How does a binder hold on to a surface that is partly greasy and partly acidic? Nonpolar side chains gain from being hidden from water, while carboxylates are costly to bury without a polar partner. The site considered here, on a carrier domain-containing protein from Streptomyces, places both kinds of group side by side, on helices and the loops between them.

The target sequence: MNTESVVNGNELEIAAMLEAAISADLELPDGQRVDWHMTFVELGLDSAAVVAVSGVAGERLGLEVPPEWLFDHPTIHDLARFLARKTSPEDDRV

The starting binder, a 94-residue minibinder: SERRERLLRVAIVFEIIKEAFKNGEIDPEELIEAFDDVFDEEGEEDFPALLALLDYAVKGLARGGDPEFAEYLYEFRDRKRRAFERFAERRRRQ

Predicted structure:
């Protein structure tokens, strides 16, 4: 397989989506950025926010995103990288 | 979905329990018992999600608190995780 990494582009789109979902849940002012390397706990997410964000992510990506993945991959950066692997572009090359 | 709605209700219950503790309405032992009761009422298929929600709740409580209290909470979380791992192992052997 001569696949080059296309994860960075997809990964960045997923990270941006996660930032938007978290910003909406935290009701952050327009234009305020969310640090992609802070843990969700440090960002102030509570248990309900974790469920909500996982639901938004699942809807946007078209796959089930269990809330426990936000525990295992506790930053936007880590979670986006993981989700990019789950949405691997192998189907996209068809 | 029904699963997402159910998990949201659980997350809200965890937040209610957390607020009751922060307001002094329950003590640390009552806090642990209340969390534990949530696990008793849910199906084992949801335990990974419940563990993730619990982890967010206990980390939130421990973040600015007494290290001894934080350790108490983490020991409870770890007991639940080990109980789930034993259950999952038995299921694979069936």
């Amino acid at each position: 397989m001569n696949t080059e990494s296309v994860v960075n582009g997809n990964e960045l789109e997923i990270a941006a989506m996660l930032e938007a979902a978290i910003s909406a849940d935290l009701e952050l002012p327009d234009g305020q950025r969310v640090d992609w390397h802070m843990t969700f706990v440090e960002l102030g997410l509570d248990s309900a926010a974790v469920v909500a964000v996982s639901g938004v992510a699942g809807e946007r990506l078209g796959l089930e995103v269990p809330p426990e993945w936000l525990f295992d991959h506790p930053t936007i950066h880590d979670l986006a990288r993981f989700l990019a692997r789950k949405t691997s572009p192998e189907d996209d090359r068809v | 979905s029904e699963r997402r709605e159910r998990l949201l209700r659980v997350a809200i219950v965890f937040e209610i329990i957390k607020e009751a503790f922060k307001n002094g309405e329950i003590d640390p032992e009552e806090l642990i018992e209340a969390f534990d009761d949530v696990f008793d009422e849910e199906g084992e298929e949801d335990f990974p999600a419940l563990l993730a929600l619990l982890d967010y709740a206990v980390k939130g409580l421990a973040r600015g608190g007494d290290p001894e209290f934080a350790e108490y909470l983490y020991e409870f979380r770890d007991r639940k995780r080990r109980a789930f791992e034993r259950f999952a192992e038995r299921r694979r052997r069936q």

All structures and outcomes here are model predictions, not experimental results. Each trial makes one or more substitutions in the template, meaning the best design so far, and is judged against it. The initial template is the starting binder, for which the model finds no reliable placement on the target.

Trial 1 makes K59M in the binder's third helix. With no dependable starting complex, K59 has no assignable contacts. The predicted effect is neutral, and the template stays. M59 lies against the target's V41, a reasonable nonpolar pairing that apparently does too little to improve the design.

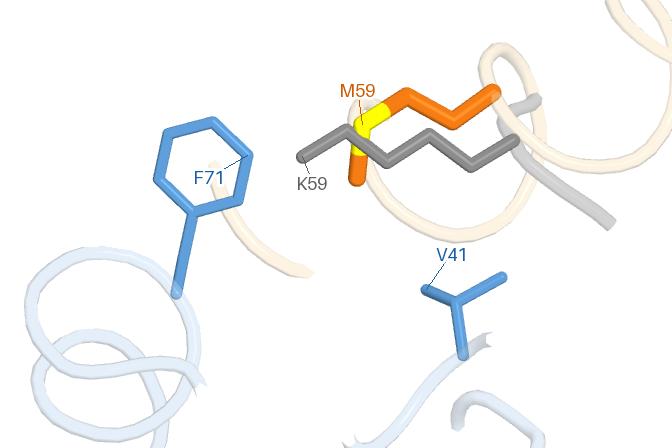
K59M near target V41 and F71, with the old side chain in gray, the new one in orange and the target's residues in blue. These views use one predicted model apiece and draw its polar contacts as dashes; the text counts only contacts that most of the models share.

Trial 2 makes Y56H in the same helix, where the tyrosine likewise has no defined partners. The substitution is predicted to be advantageous, and the variant becomes the template. H56 nestles among target F40, V41, D46, S47, V50 and F71 and hydrogen bonds to the backbone of L45. The smaller imidazole ring probably suits this spot because it can both pack against nonpolar groups and reach a polar backbone atom.

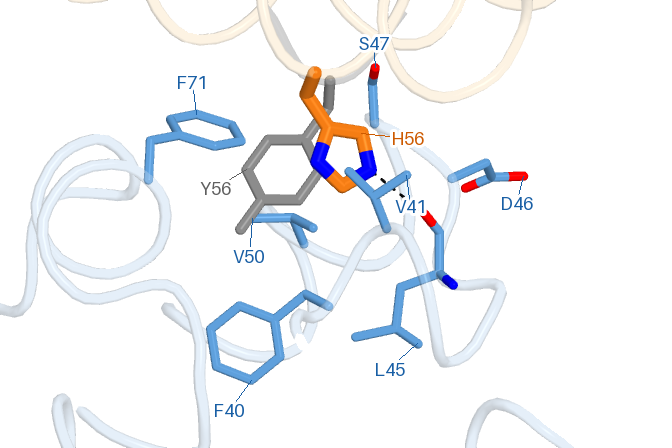
Y56H with target F40, V41, L45, D46, S47, V50 and F71.

Trial 3 combines L53Y and R63L. In the template, L53 rests on target F71, and R63 lies against V41 and E42. The pair is computed to be unfavorable and is dropped. The variant has no reliable docking position. Crowding near F71 or the loss of positive charge near E42 could be responsible, and this trial cannot separate the two.

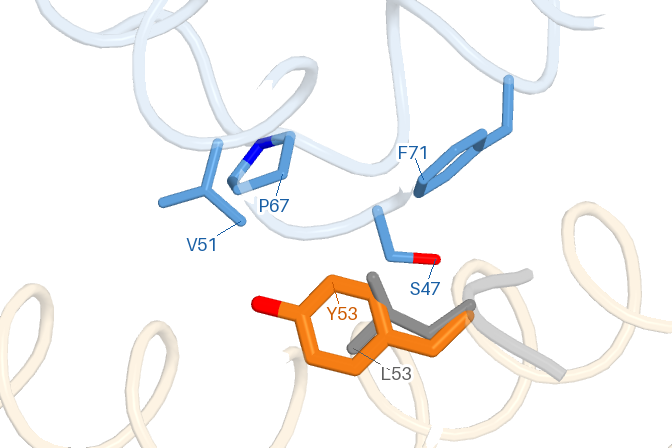
L53Y with target S47, V51, P67 and F71.

Trial 4 makes R4K, A52G and L53S. R4, in the binder's first helix, touches target G55, forms a salt bridge with E64 and hydrogen bonds to the V65 backbone; A52 and L53 both contact F71. This variant is strongly disfavored by the calculation, and its placement becomes uncertain. Lysine offers fewer hydrogen bond donors than arginine, while glycine and serine strip away nonpolar surface, so any of the three may contribute.

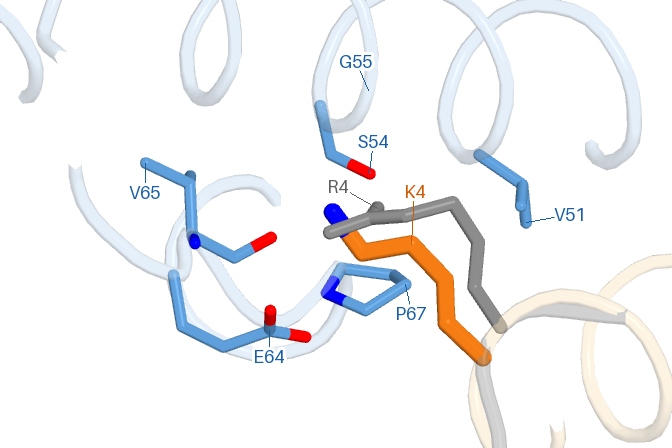
R4K, with the variant laid onto the earlier design's pose, beside target V51, S54, G55, E64, V65 and P67.

Trial 5 tests A11I, at a first-helix position where the methyl group meets target S47 and A48. The predicted effect is strongly negative. The model no longer settles on a complex, most likely because the helix approaches the target too closely here to admit a larger, branched side chain.

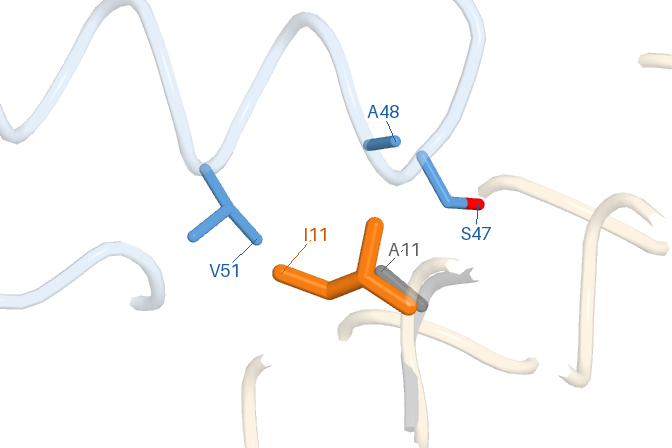
A11I, overlaid on the earlier design's pose, with target S47, A48 and V51.

Trial 6 makes L53Y alone, replacing the leucine that contacts target F71. The variant underperforms in silico and again lacks a trustworthy binding geometry. Tyrosine is therefore enough to produce a setback like that of trial 3, which leaves the effect of R63L unknown. Its long, rigid ring may simply not fit beside F71.

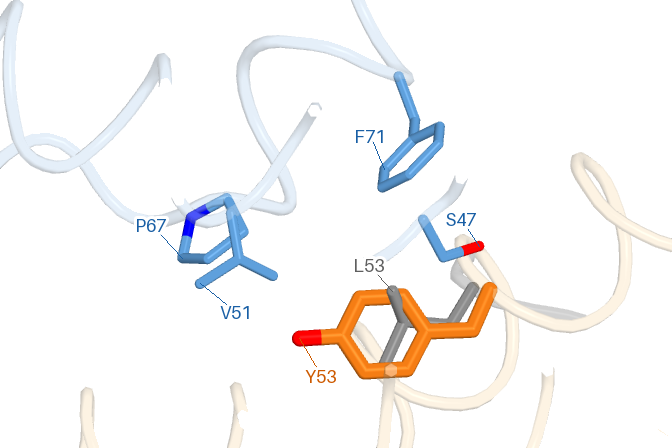
L53Y on its own, with target S47, V51, P67 and F71.

Trial 7 brings together S1W, R3K and A52V. S1 only grazes target E64, R3 forms a salt bridge with E68, and A52 touches F71. The combination is predicted to be highly damaging, so the template is unchanged. No clear complex emerges. Added terminal bulk, a shorter cation and a β-branched residue near F71 are all possible causes, none of them isolated.

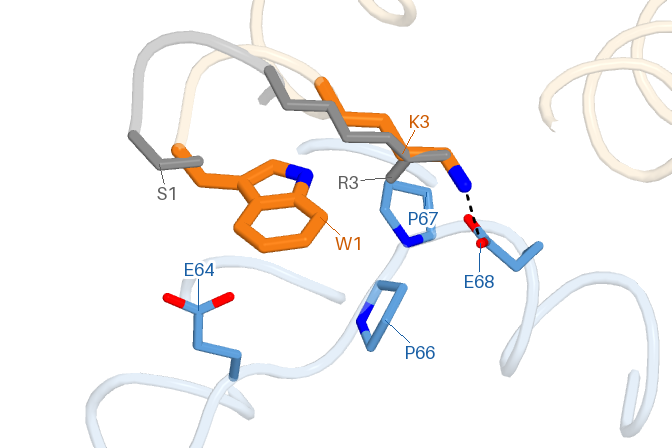
R3K and S1W with target E64, P66, P67 and E68.

Trial 8 pairs L53I with K59Q, at positions that contact target F71 and V41, respectively. The calculation favors the pair, and both substitutions enter the template. I53 still meets F71 and Q59 still meets V41, so the contacts do not explain the gain. Isoleucine reshapes a nonpolar side chain at constant size and glutamine removes a charge; either might help.

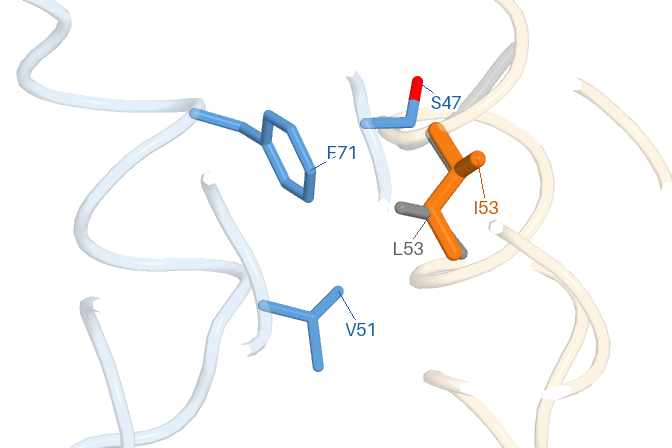
L53I with target S47, V51 and F71.

Trial 9 makes A52W, replacing the small side chain next to target F71. The predicted effect is negative, and alanine stays. W52 does contact F71, but elsewhere the binder's E15 loses a hydrogen bond to S47, H56 parts from F71, and R63 from E42. The rigid indole seems to nudge the binder out of position, showing why a substitution must be judged across the whole interface.

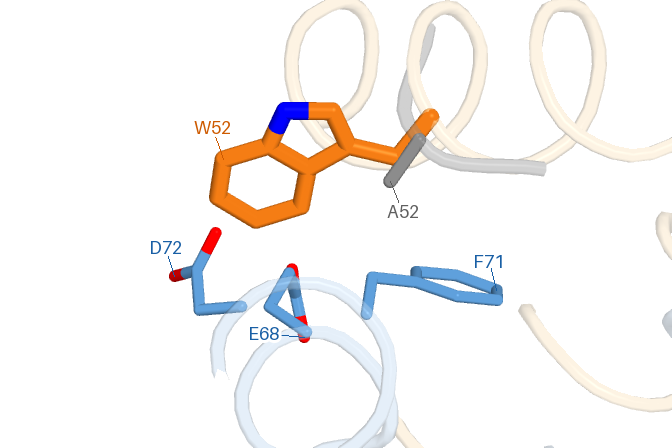
A52W with target E68, F71 and D72.

Trial 10 makes L8I and Q59N. L8 sits against target A48 and V51, and Q59 against V41. Together they are computed to be very unfavorable, leaving no well-defined complex. Both look conservative, yet isoleucine moves a branch closer to the backbone and asparagine shortens the reach by one carbon. Either could spoil a close fit.

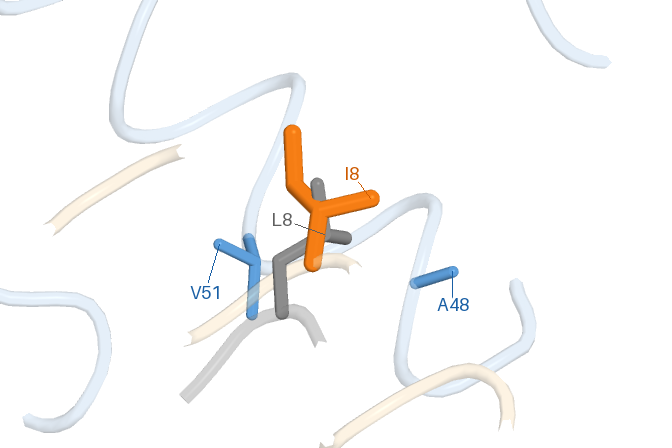
L8I with target A48 and V51.

Trial 11 makes L8A, Q59M and G60Y. L8 covers target A48 and V51, Q59 contacts V41, and G60 just brushes V41. The variant underperforms by a wide margin in silico and cannot be placed with confidence. Alanine could leave a gap, and tyrosine could collide where glycine needs no room. Methionine at 59 was tolerated in trial 1, though in a different template, so it is the less obvious suspect.

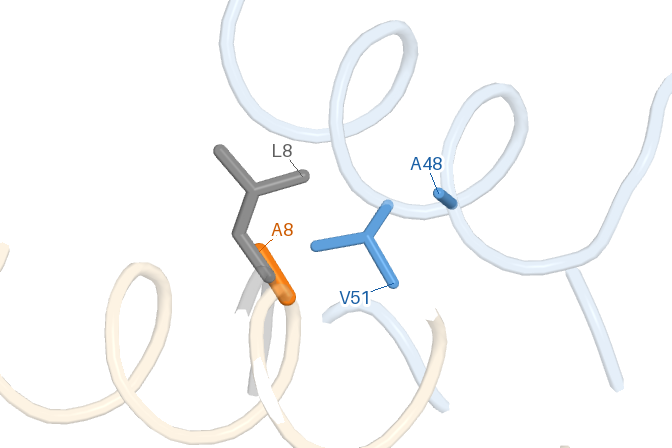
L8A with target A48 and V51.

Trial 12 tests R63Y. In the current template, R63 lies along target E42 and forms a salt bridge with it. The substitution is predicted to be tolerated, with no clear gain, so arginine is retained. Y63 keeps the contact with E42 without the charge pairing. That salt bridge thus appears dispensable, or the ring's packing makes up for it.

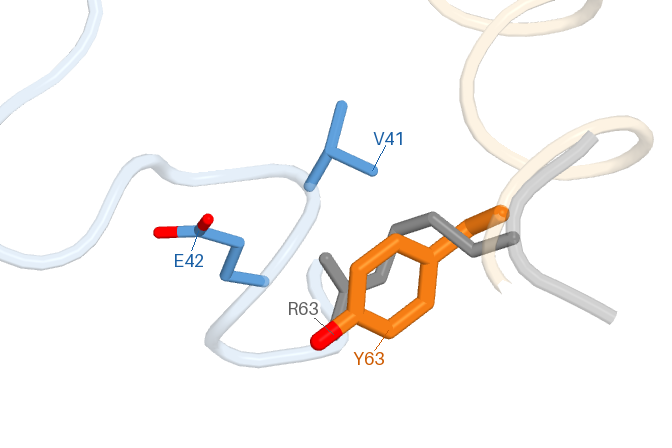
R63Y with target V41 and E42.

Trial 13 makes E15H in the first helix. E15 hydrogen bonds to both the side chain and the backbone of target S47, while lying against the like-charged D46. The calculation strongly disfavors histidine, and the binder's position becomes indeterminate. Removing a repulsion might seem helpful, but the glutamate's hydrogen bonds probably outweigh it, and an imidazole cannot easily reproduce their geometry.

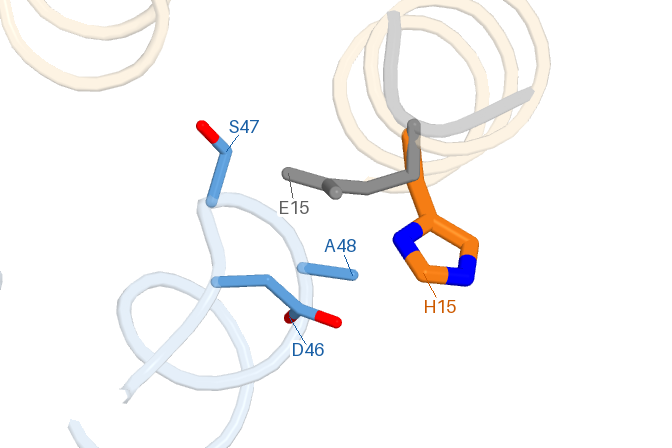
E15H, superposed on the earlier design's pose, with target D46, S47 and A48.

Trial 14 combines E15D with I53A, altering the hydrogen bond partner of target S47 and a side chain that rests on F71. The predicted effect is sharply negative, with no dependable complex. Aspartate keeps the charge but may fall short of S47, and alanine offers F71 much less surface. The blame cannot be divided between them.

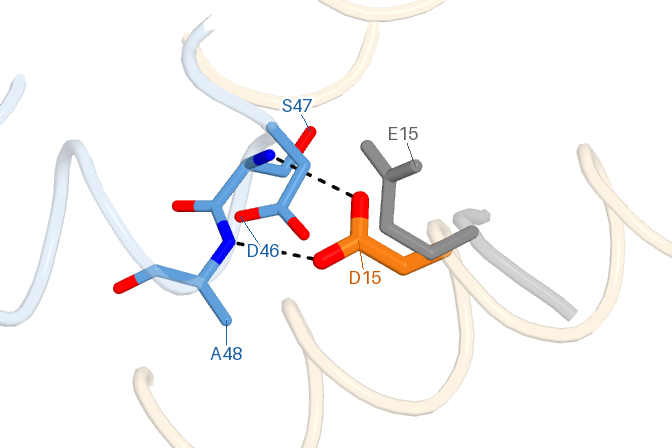
E15D with target D46, S47 and A48.

Trial 15 makes A52K, again changing the alanine beside target F71. Lysine is predicted to be highly advantageous, and this variant becomes the template. K52 packs against E68, F71 and D72 and forms a salt bridge with D72, while the backbone of binder I53 gains a hydrogen bond to S47. Unlike tryptophan, lysine is slender and flexible, which probably lets its carbon chain run along F71 and deliver a positive charge to the acid beyond.

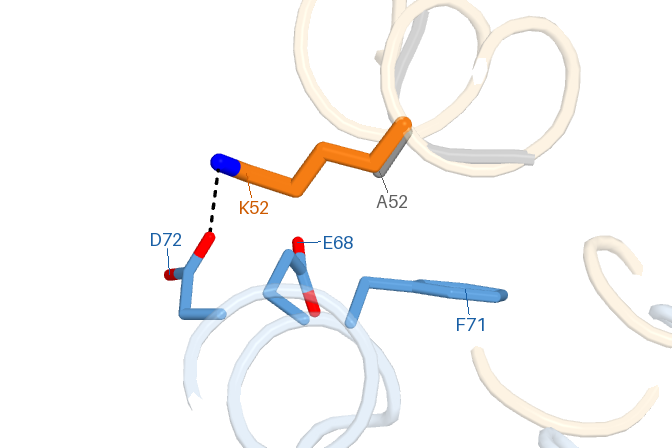
A52K with target E68, F71 and D72.

Trial 16 makes A49V, A57V and A70V. A49 contacts target E68, A57 barely reaches S47, and A70, in the fourth helix, has no consistent target partner. The variant outperforms the template in silico, and all three valines are carried forward. Each keeps the same relation to the target as its alanine, while the I53 backbone hydrogen bond to S47 and a contact between R63 and V41 disappear. The contacts leave the gain unexplained; better packing within the binder is one possibility.

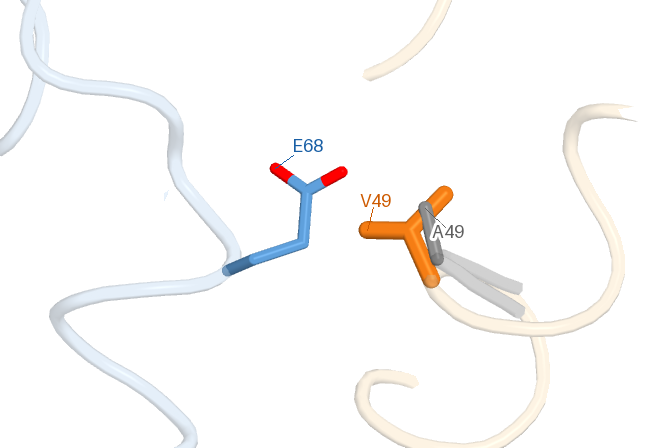
A49V with target E68.

Trial 17 makes A11G, removing the methyl group that meets target S47 and A48. This is computed to be very unfavorable, and alanine is kept. G11 makes only glancing contact with those residues, and glycine also tends to destabilize helices. Taken with A11I, the result suggests a space that a methyl group fills just adequately.

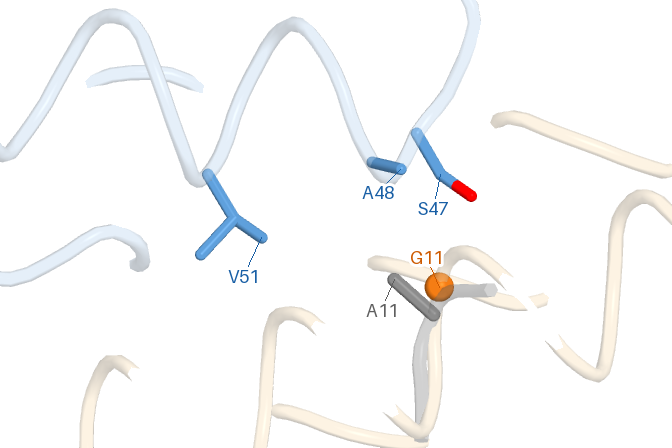
A11G with target S47, A48 and V51.

Trial 18 tests L7R, where the leucine rests on target P67. The substitution is predicted to be severely damaging and is not adopted. R7 still touches P67 and forms a salt bridge with E68, but the bridges from binder R3 to E68 and from R4 to E64 are lost. The added arginine may compete with R3 and shift the end of the helix, costing more than it supplies.

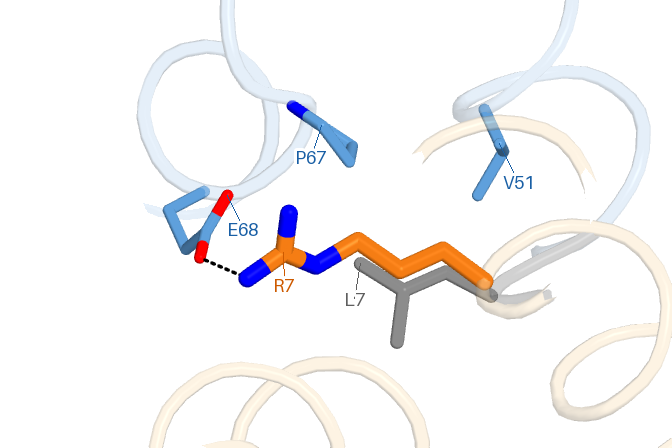
L7R with target V51, P67 and E68.

The best design overall is the one from trial 16, carrying A49V, K52 from A52K, L53I, Y56H, A57V, K59Q and A70V. It far outperforms the starting binder in silico, and its interface is predicted with confidence.

The final sequence: SERRERLLRVAIVFEIIKEAFKNGEIDPEELIEAFDDVFDEEGEEDFPVLLKILDHVVQGLARGGDPEFVEYLYEFRDRKRRAFERFAERRRRQ

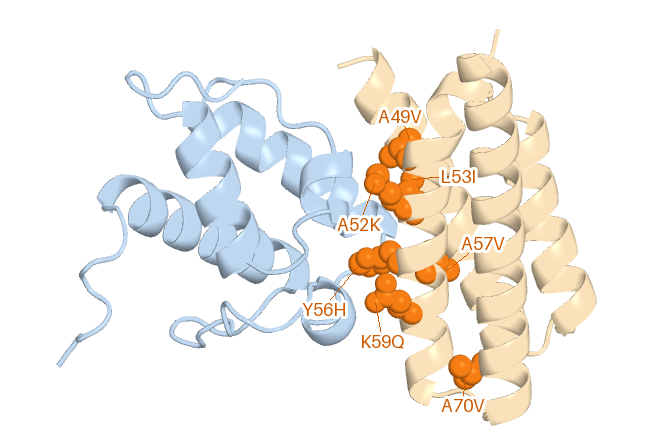
The whole final complex, with the target in pale blue, the binder in pale orange and the side chains that differ from the start as orange spheres.

For this target, the predictions favor an interface carried by the binder's first and third helices. On the third, they favor histidine at 56, packed among target F40, V41 and F71 and hydrogen bonded to the L45 backbone, and a flexible cation at 52 that passes F71 to reach D72. A medium-sized aliphatic residue at 53 also meets F71. V49 against E68 and Q59 against V41 fit the model, though neither is tested alone, and position 63, beside E42, accepts arginine or tyrosine.

On the first helix, the predictions favor alanine at 11 against target S47 and A48, glutamate at 15 for hydrogen bonding to S47, and leucine at 7 on P67. L8 covers A48 and V51, while R3 and R4 pair with E68 and E64; these three are changed only in combinations, so their individual importance is less certain.

The calculations argue against large aromatic rings at 52 and 53, against either isoleucine or glycine at 11, against histidine at 15, and against another arginine at 7. Positive charge is favored where it reaches a free acid and leaves the existing pairings intact.